Side-chain replacements in a minibinder against SiaC

The target is SiaC, the bacterial modulator of the biofilm formation regulator SiaD.

Target sequence: SYPENSYELFGQVIDWVERFLADGQRPLELDLRLLYLNTSSIKAMMDILDLLEEAHQGGRPVSLRWHYDRRNERVAELAEEFREDCSFPFAIPAHDE

Starting binder sequence: NLVRAMRRDAERVARELAKERSPWDPLVIFAGPDENGNMVLFVVIRVKGVVEMFELREPSSHQ

Nothing here is measured: every structure and every effect on binding is a model's prediction.

In round 1, V28K/L41V appears detrimental to predicted binding relative to the baseline, the best design so far, which is initially the starting sequence. Binder V28, on the first strand, rests against target D31, while L41, on the second, meets the target's helical L9 and F10. The variant cannot be placed on the target with confidence. Shortening L41 may loosen hydrophobic packing, but the new lysine could also be responsible. Neither replacement is kept.

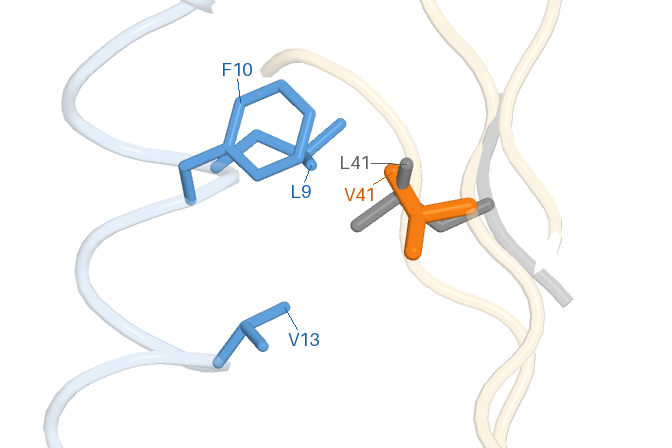
L41V beside target L9, F10 and V13, with the old side chain gray, the new one orange and target residues blue. The close-ups each come from a single predicted structure, whose polar contacts are dashed; the text counts only contacts that most of the models share.

In round 2, the A31V/E58S form is predicted to perform worse against the target than the baseline. Binder A31 forms backbone hydrogen bonds with target R33 and L35 and touches L34. Binder E58, in a loop, lies against target N5 and L9 and hydrogen-bonds to S1 and the backbone of S6. No reliable pose emerges for the variant, so the contacts cannot tell us which replacement does the harm. Both are dropped.

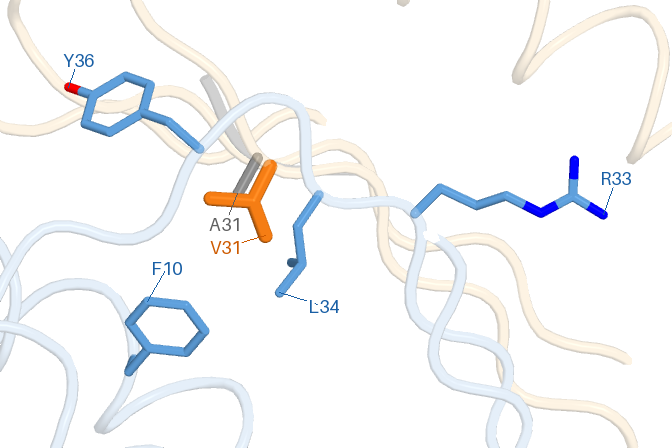
A31V with target F10, R33, L34 and Y36.

Following D25G/S60P in round 3, the complex shows improved predicted binding. Binder D25, at the start of the first strand, contacts target F20, makes a salt bridge with R26 and pairs its backbone with P27 and E29. G25 instead makes a backbone hydrogen bond to target D31. Its neighbors shift too: binder W24 leaves target P27 and gains D31 and H67, and the backbone of binder P23 reaches target R65. Binder L27 loses its hydrogen bond to target E29, and binder E58 its contact with target L9.

Glycine's flexibility may let this stretch settle differently. Binder position 60 makes no lasting contact as either serine or proline, although proline could stiffen its loop, so the credit stays with the pair. Both enter the baseline.

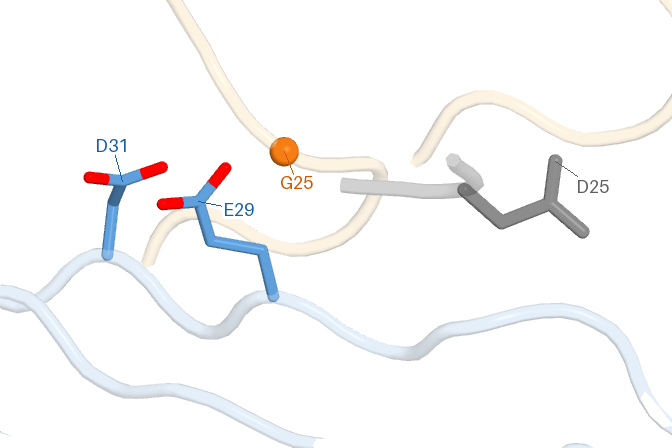
D25G with target E29 and D31, the old binder laid onto the new pose.

With P26V in round 4, the binder is predicted to bind the target far more tightly. Binder P26 sits against target F20, L28 and E29, whereas V26 only grazes L28 and E29, so direct packing hardly explains the gain. Nearby, binder W24 moves from target D31 and H67 back to P27, L28 and E29, and binder P23 releases target R65.

A plausible explanation is backbone shape. Proline lacks an amide hydrogen and disrupts regular strands, while valine favors them, and this binder strand pairs with a strand of the target. P26V is carried forward.

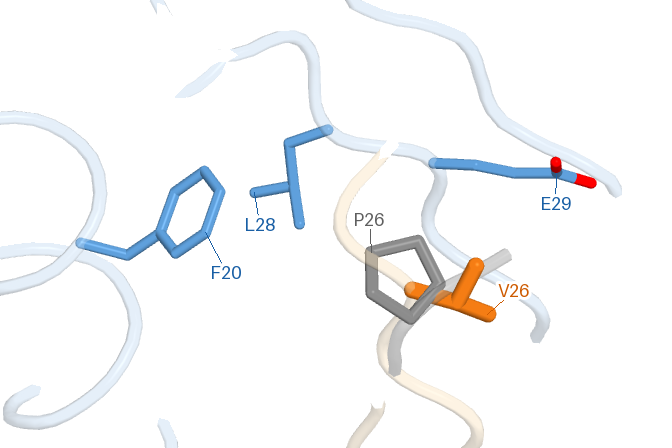
P26V with target F20, L28 and E29.

Versus the baseline, A31S in round 5 is predicted to bind equally well. Serine preserves the backbone bonds to target R33 and L35 and the contact with L34, and adds a hydrogen bond to the backbone of Y36. Binder I29 also picks up target L34. The new bond may only repay the cost of taking a hydroxyl out of water. Alanine stays.

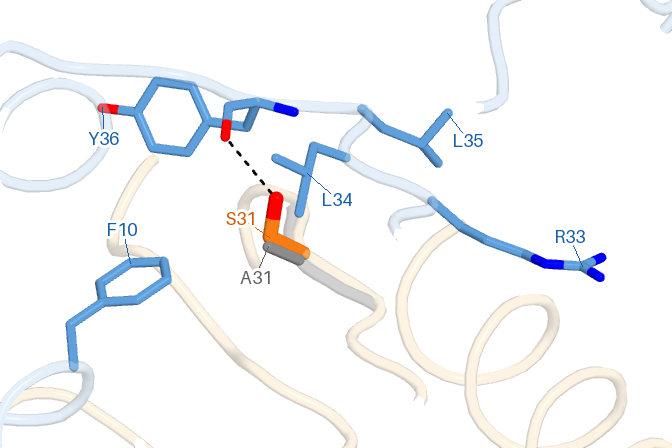
A31S with target F10, R33, L34, L35 and Y36.

The L2F/R57I variant of round 6 is expected to bind the target about as well as the baseline. In the binder's helix, phenylalanine at position 2 turns a glancing contact with target L35 into fuller packing. Binder position 57, on the third strand, only brushes target L9 as either residue, and binder P59 gains contact with target N5. This added packing seems to count for little, and the pair is set aside.

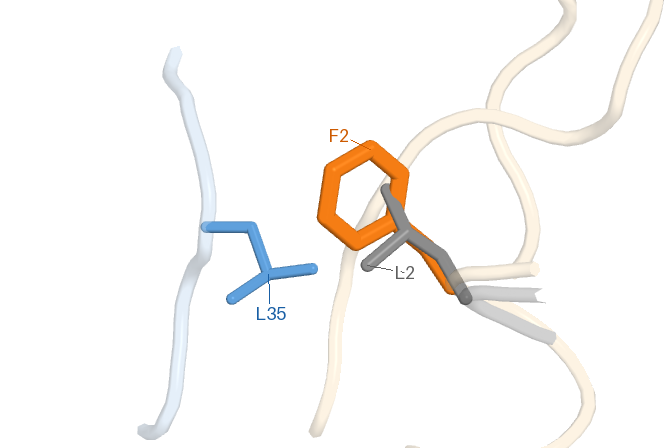
L2F with target L35.

In round 7, D9S/N38R appears inconsequential for predicted binding. Binder position 9, in the helix, has no persistent target contact before or after. Binder N38, on the second strand, skims target E4, but arginine finds no stable partner there. An opposite charge nearby does not guarantee a salt bridge. The baseline is unchanged.

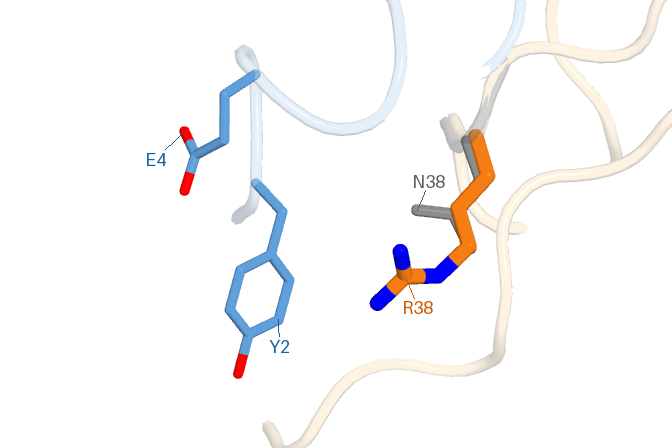
N38R with target Y2 and E4.

In round 8, the A31I/M39L form is predicted to perform on a par with the baseline. Binder I31 keeps alanine's contacts and extends to target F10. On the second strand, binder L39 retains methionine's contact with target Y36 but trades L9 for F10. The backbone of binder G37 also gains a hydrogen bond to target Y36, and binder E58 settles against target S6. One workable hydrophobic arrangement seems to replace another, and neither replacement is adopted.

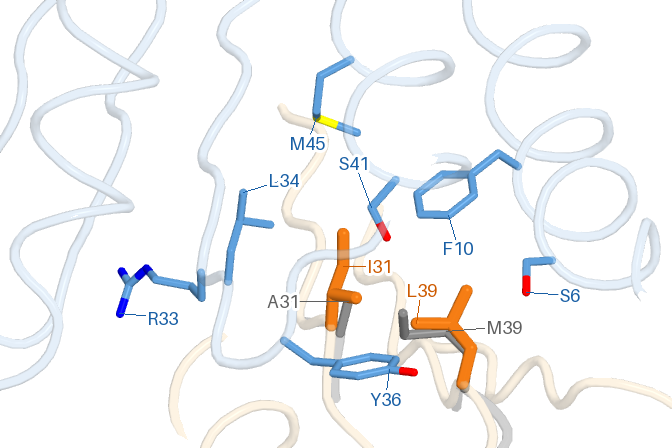
A31I/M39L with target S6, F10, R33, L34, Y36, S41 and M45.

Following L27F/I29R in round 9, the complex shows severely impaired predicted binding. In the baseline, binder L27 lies against target V13, W16 and L30, and binder I29 against target V13, L30 and L32. Their backbones also hydrogen-bond along the target strand at E29, D31 and R33.

The variant has no trustworthy pose. Arginine would bring a charge into the nonpolar seam between the target's helix and strand, and phenylalanine may crowd it. Either could disturb the backbone pairing, and their effects cannot be separated. Both are rejected.

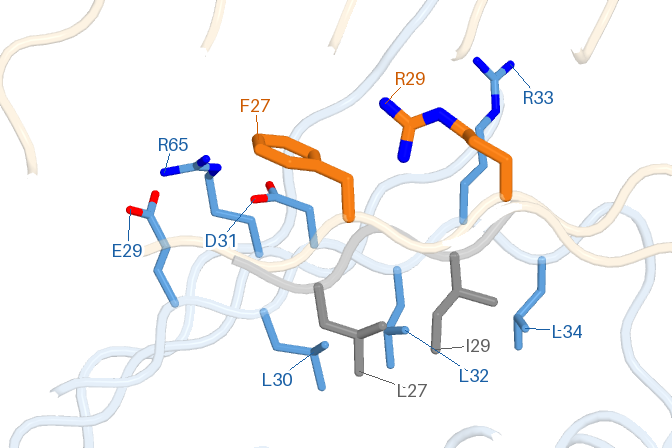
L27F/I29R with target E29, L30, D31, L32, R33, L34 and R65.

With V28W/K48D in round 10, the binder is predicted to bind the target more tightly. Side chains alternate faces along a strand, so binder position 28 points away from the seam that its neighbors fill. Tryptophan there keeps valine's contact with target D31 and also reaches H67. In a binder loop, K48 holds a positive charge close to target R26, and aspartate turns that likely repulsion into a salt bridge. Broader packing and matched charge could both help, though neither is tested alone. The pair joins the baseline.

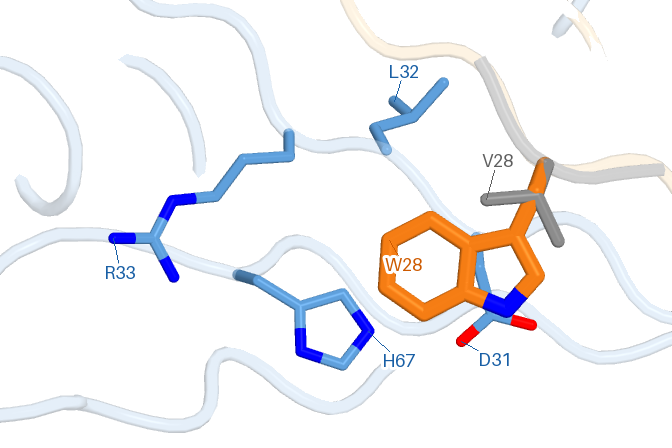
V28W with target D31, L32, R33 and H67.

Versus the baseline, M39H in round 11 is computed to bind equally well. Binder M39 touches target L9 and Y36, while the more polar histidine retains only Y36. The lost contact seems dispensable, perhaps because other binder residues also cover target L9. Methionine remains.

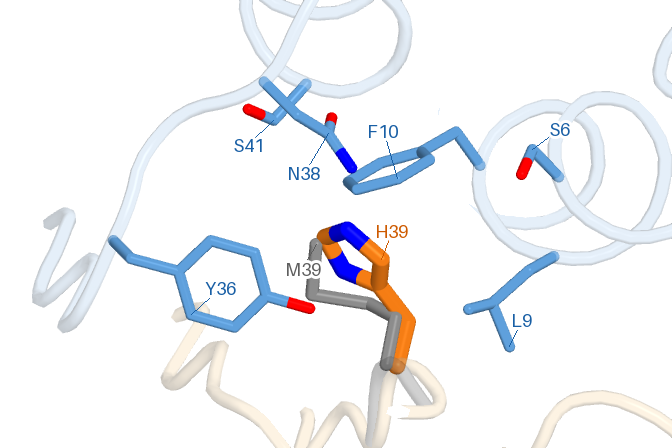
M39H with target S6, L9, F10, Y36, N38 and S41.

The P59V variant of round 12 is predicted to bind the target about as well as the baseline. Either residue makes only a faint contact with target N5. This is the same exchange as P26V, but in a binder loop away from the paired strand, where valine's strand preference presumably offers little. Proline stays.

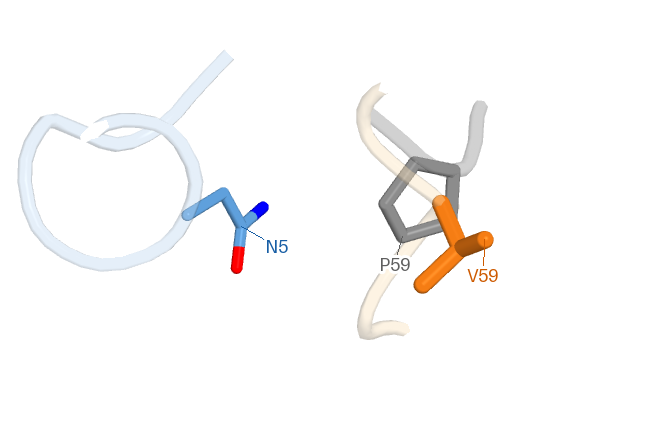
P59V with target N5.

In round 13, A31M appears inconsequential for modelled binding. Methionine maintains the backbone bonds to target R33 and L35 and the contact with L34, while reaching F10 and S41. However, binder I29 loses target V13 and binder M39 loses target Y36. The longer side chain may gain its contacts at its neighbors' expense, and it is not kept.

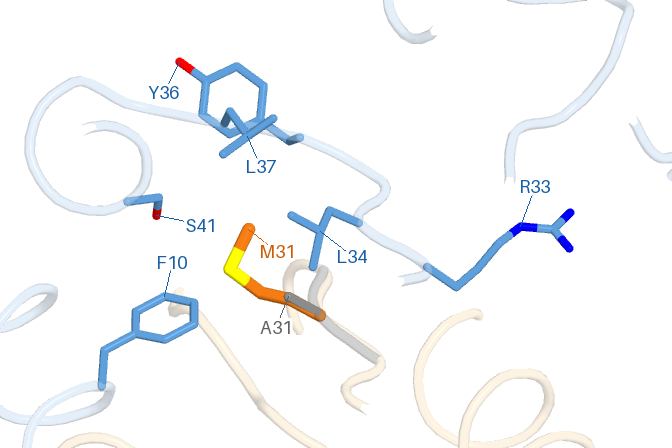
A31M with target F10, R33, L34, Y36, L37 and S41.

In round 14, the E58K form is expected to perform on a par with the baseline. Binder E58 now touches target N5 and hydrogen-bonds to S6, and lysine keeps only the N5 contact. Neither that bond nor the negative charge seems essential in this baseline, which retains glutamate.

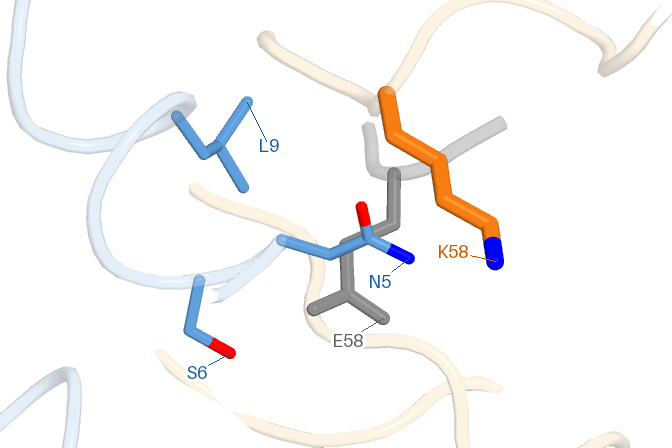
E58K with target N5, S6 and L9.

Following P23Q/D48E in round 15, the complex shows unchanged predicted binding. Binder P23, in a loop, lightly brushes target R26 and P27, and glutamine makes no consistent contact. Binder E48 preserves the salt bridge to target R26, suggesting that charge matters more than length there. Neither replacement is carried forward.

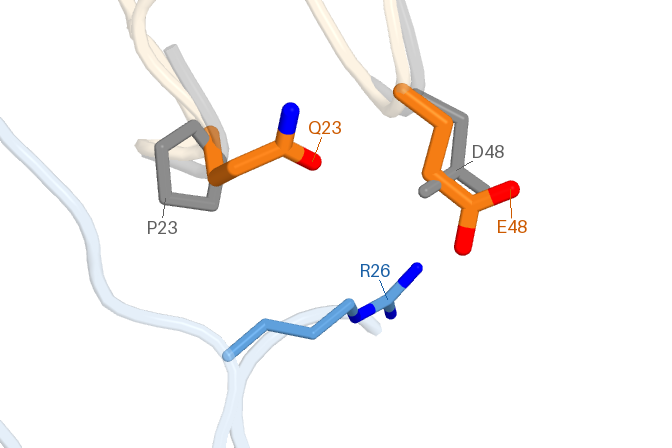
P23Q/D48E with target R26.

With I45V in round 16, the binder is predicted to bind the target just as tightly. On the second strand, valine still meets target W16 despite being a carbon smaller, so it appears large enough for the site. Elsewhere, binder L2 loses target L35 at no evident cost. Isoleucine is retained.

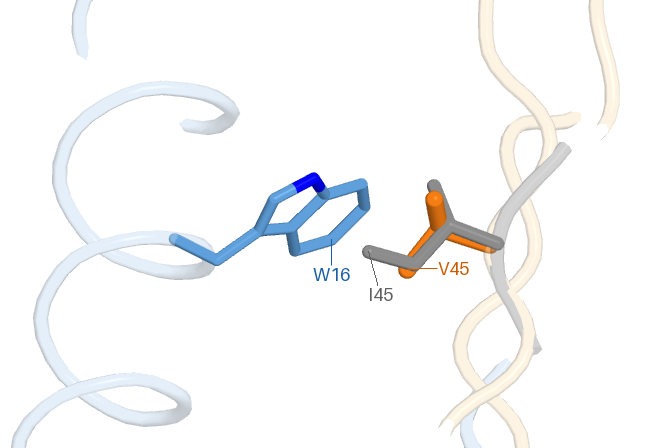
I45V with target W16.

Versus the baseline, G25D/F30P in round 17 is predicted to bind far worse. In the baseline, binder G25 pairs its backbone with target P27 and E29, and binder F30 lies against target R33. The variant yields no dependable pose. Proline removes the aromatic side chain and may distort the strand between binder I29 and A31, both of which hydrogen-bond to the target. Aspartate at position 25 is compatible with pairing in the starting design, which makes proline the likelier cause, but the two are not separated here. Both are discarded.

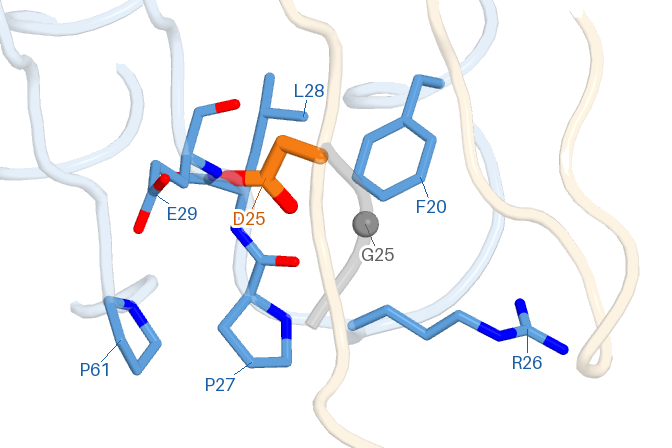
G25D with target F20, R26, P27, L28, E29 and P61, the variant laid onto the earlier design's pose.

The best design overall is the baseline set in round 10, carrying D25G/P26V/V28W/K48D/S60P. It is predicted to bind far better than the starting design, and its interface is modelled with confidence.

Final binder sequence: NLVRAMRRDAERVARELAKERSPWGVLWIFAGPDENGNMVLFVVIRVDGVVEMFELREPPSHQ

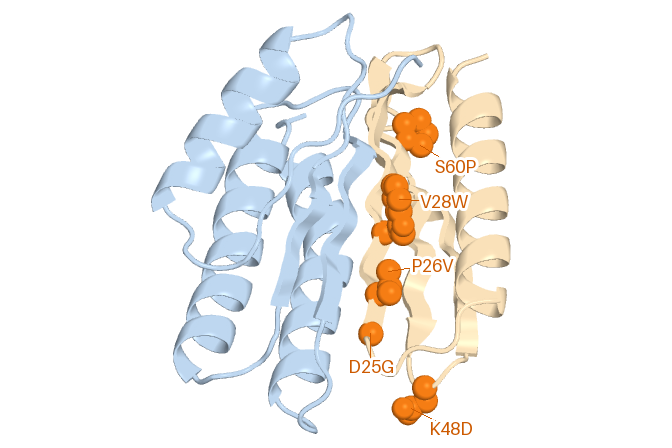
The whole final complex, with the target pale blue, the binder pale orange and side chains that differ from the start as orange spheres.

Against SiaC, the predictions favor a regular binder strand whose positions 25, 27, 29 and 31 pair with the target backbone from P27 to L35. Valine in place of proline at binder position 26 is the clearest single gain, while glycine at 25 is favored in combination with proline at 60. Binder positions 27 and 29 suit aliphatic side chains that fill the seam lined by target V13, W16, L30 and L32. Alanine suffices at binder position 31, where serine and methionine add contacts without predicted benefit.

Around that strand, the favored design sets aromatic binder residues on the target surface: W24 near target P27 and P61, W28 on target D31 and H67, and F30 on target R33. Hydrophobic binder residues L41, I45, V47 and L56 cover the target helix, and an acidic residue at binder position 48, either aspartate or glutamate, complements target R26. Binder positions 39, 45, 58 and 59 tolerate the single replacements tried without improving.

The predictions argue against proline within the pairing strand, against combining bulk at binder position 27 with charge at 29, and against V28K/L41V and A31V/E58S in the starting design. Apart from proline at 26, these warnings rest on paired replacements. Overall, the predictions favor securing the strand and its hydrophobic face over simply adding contacts.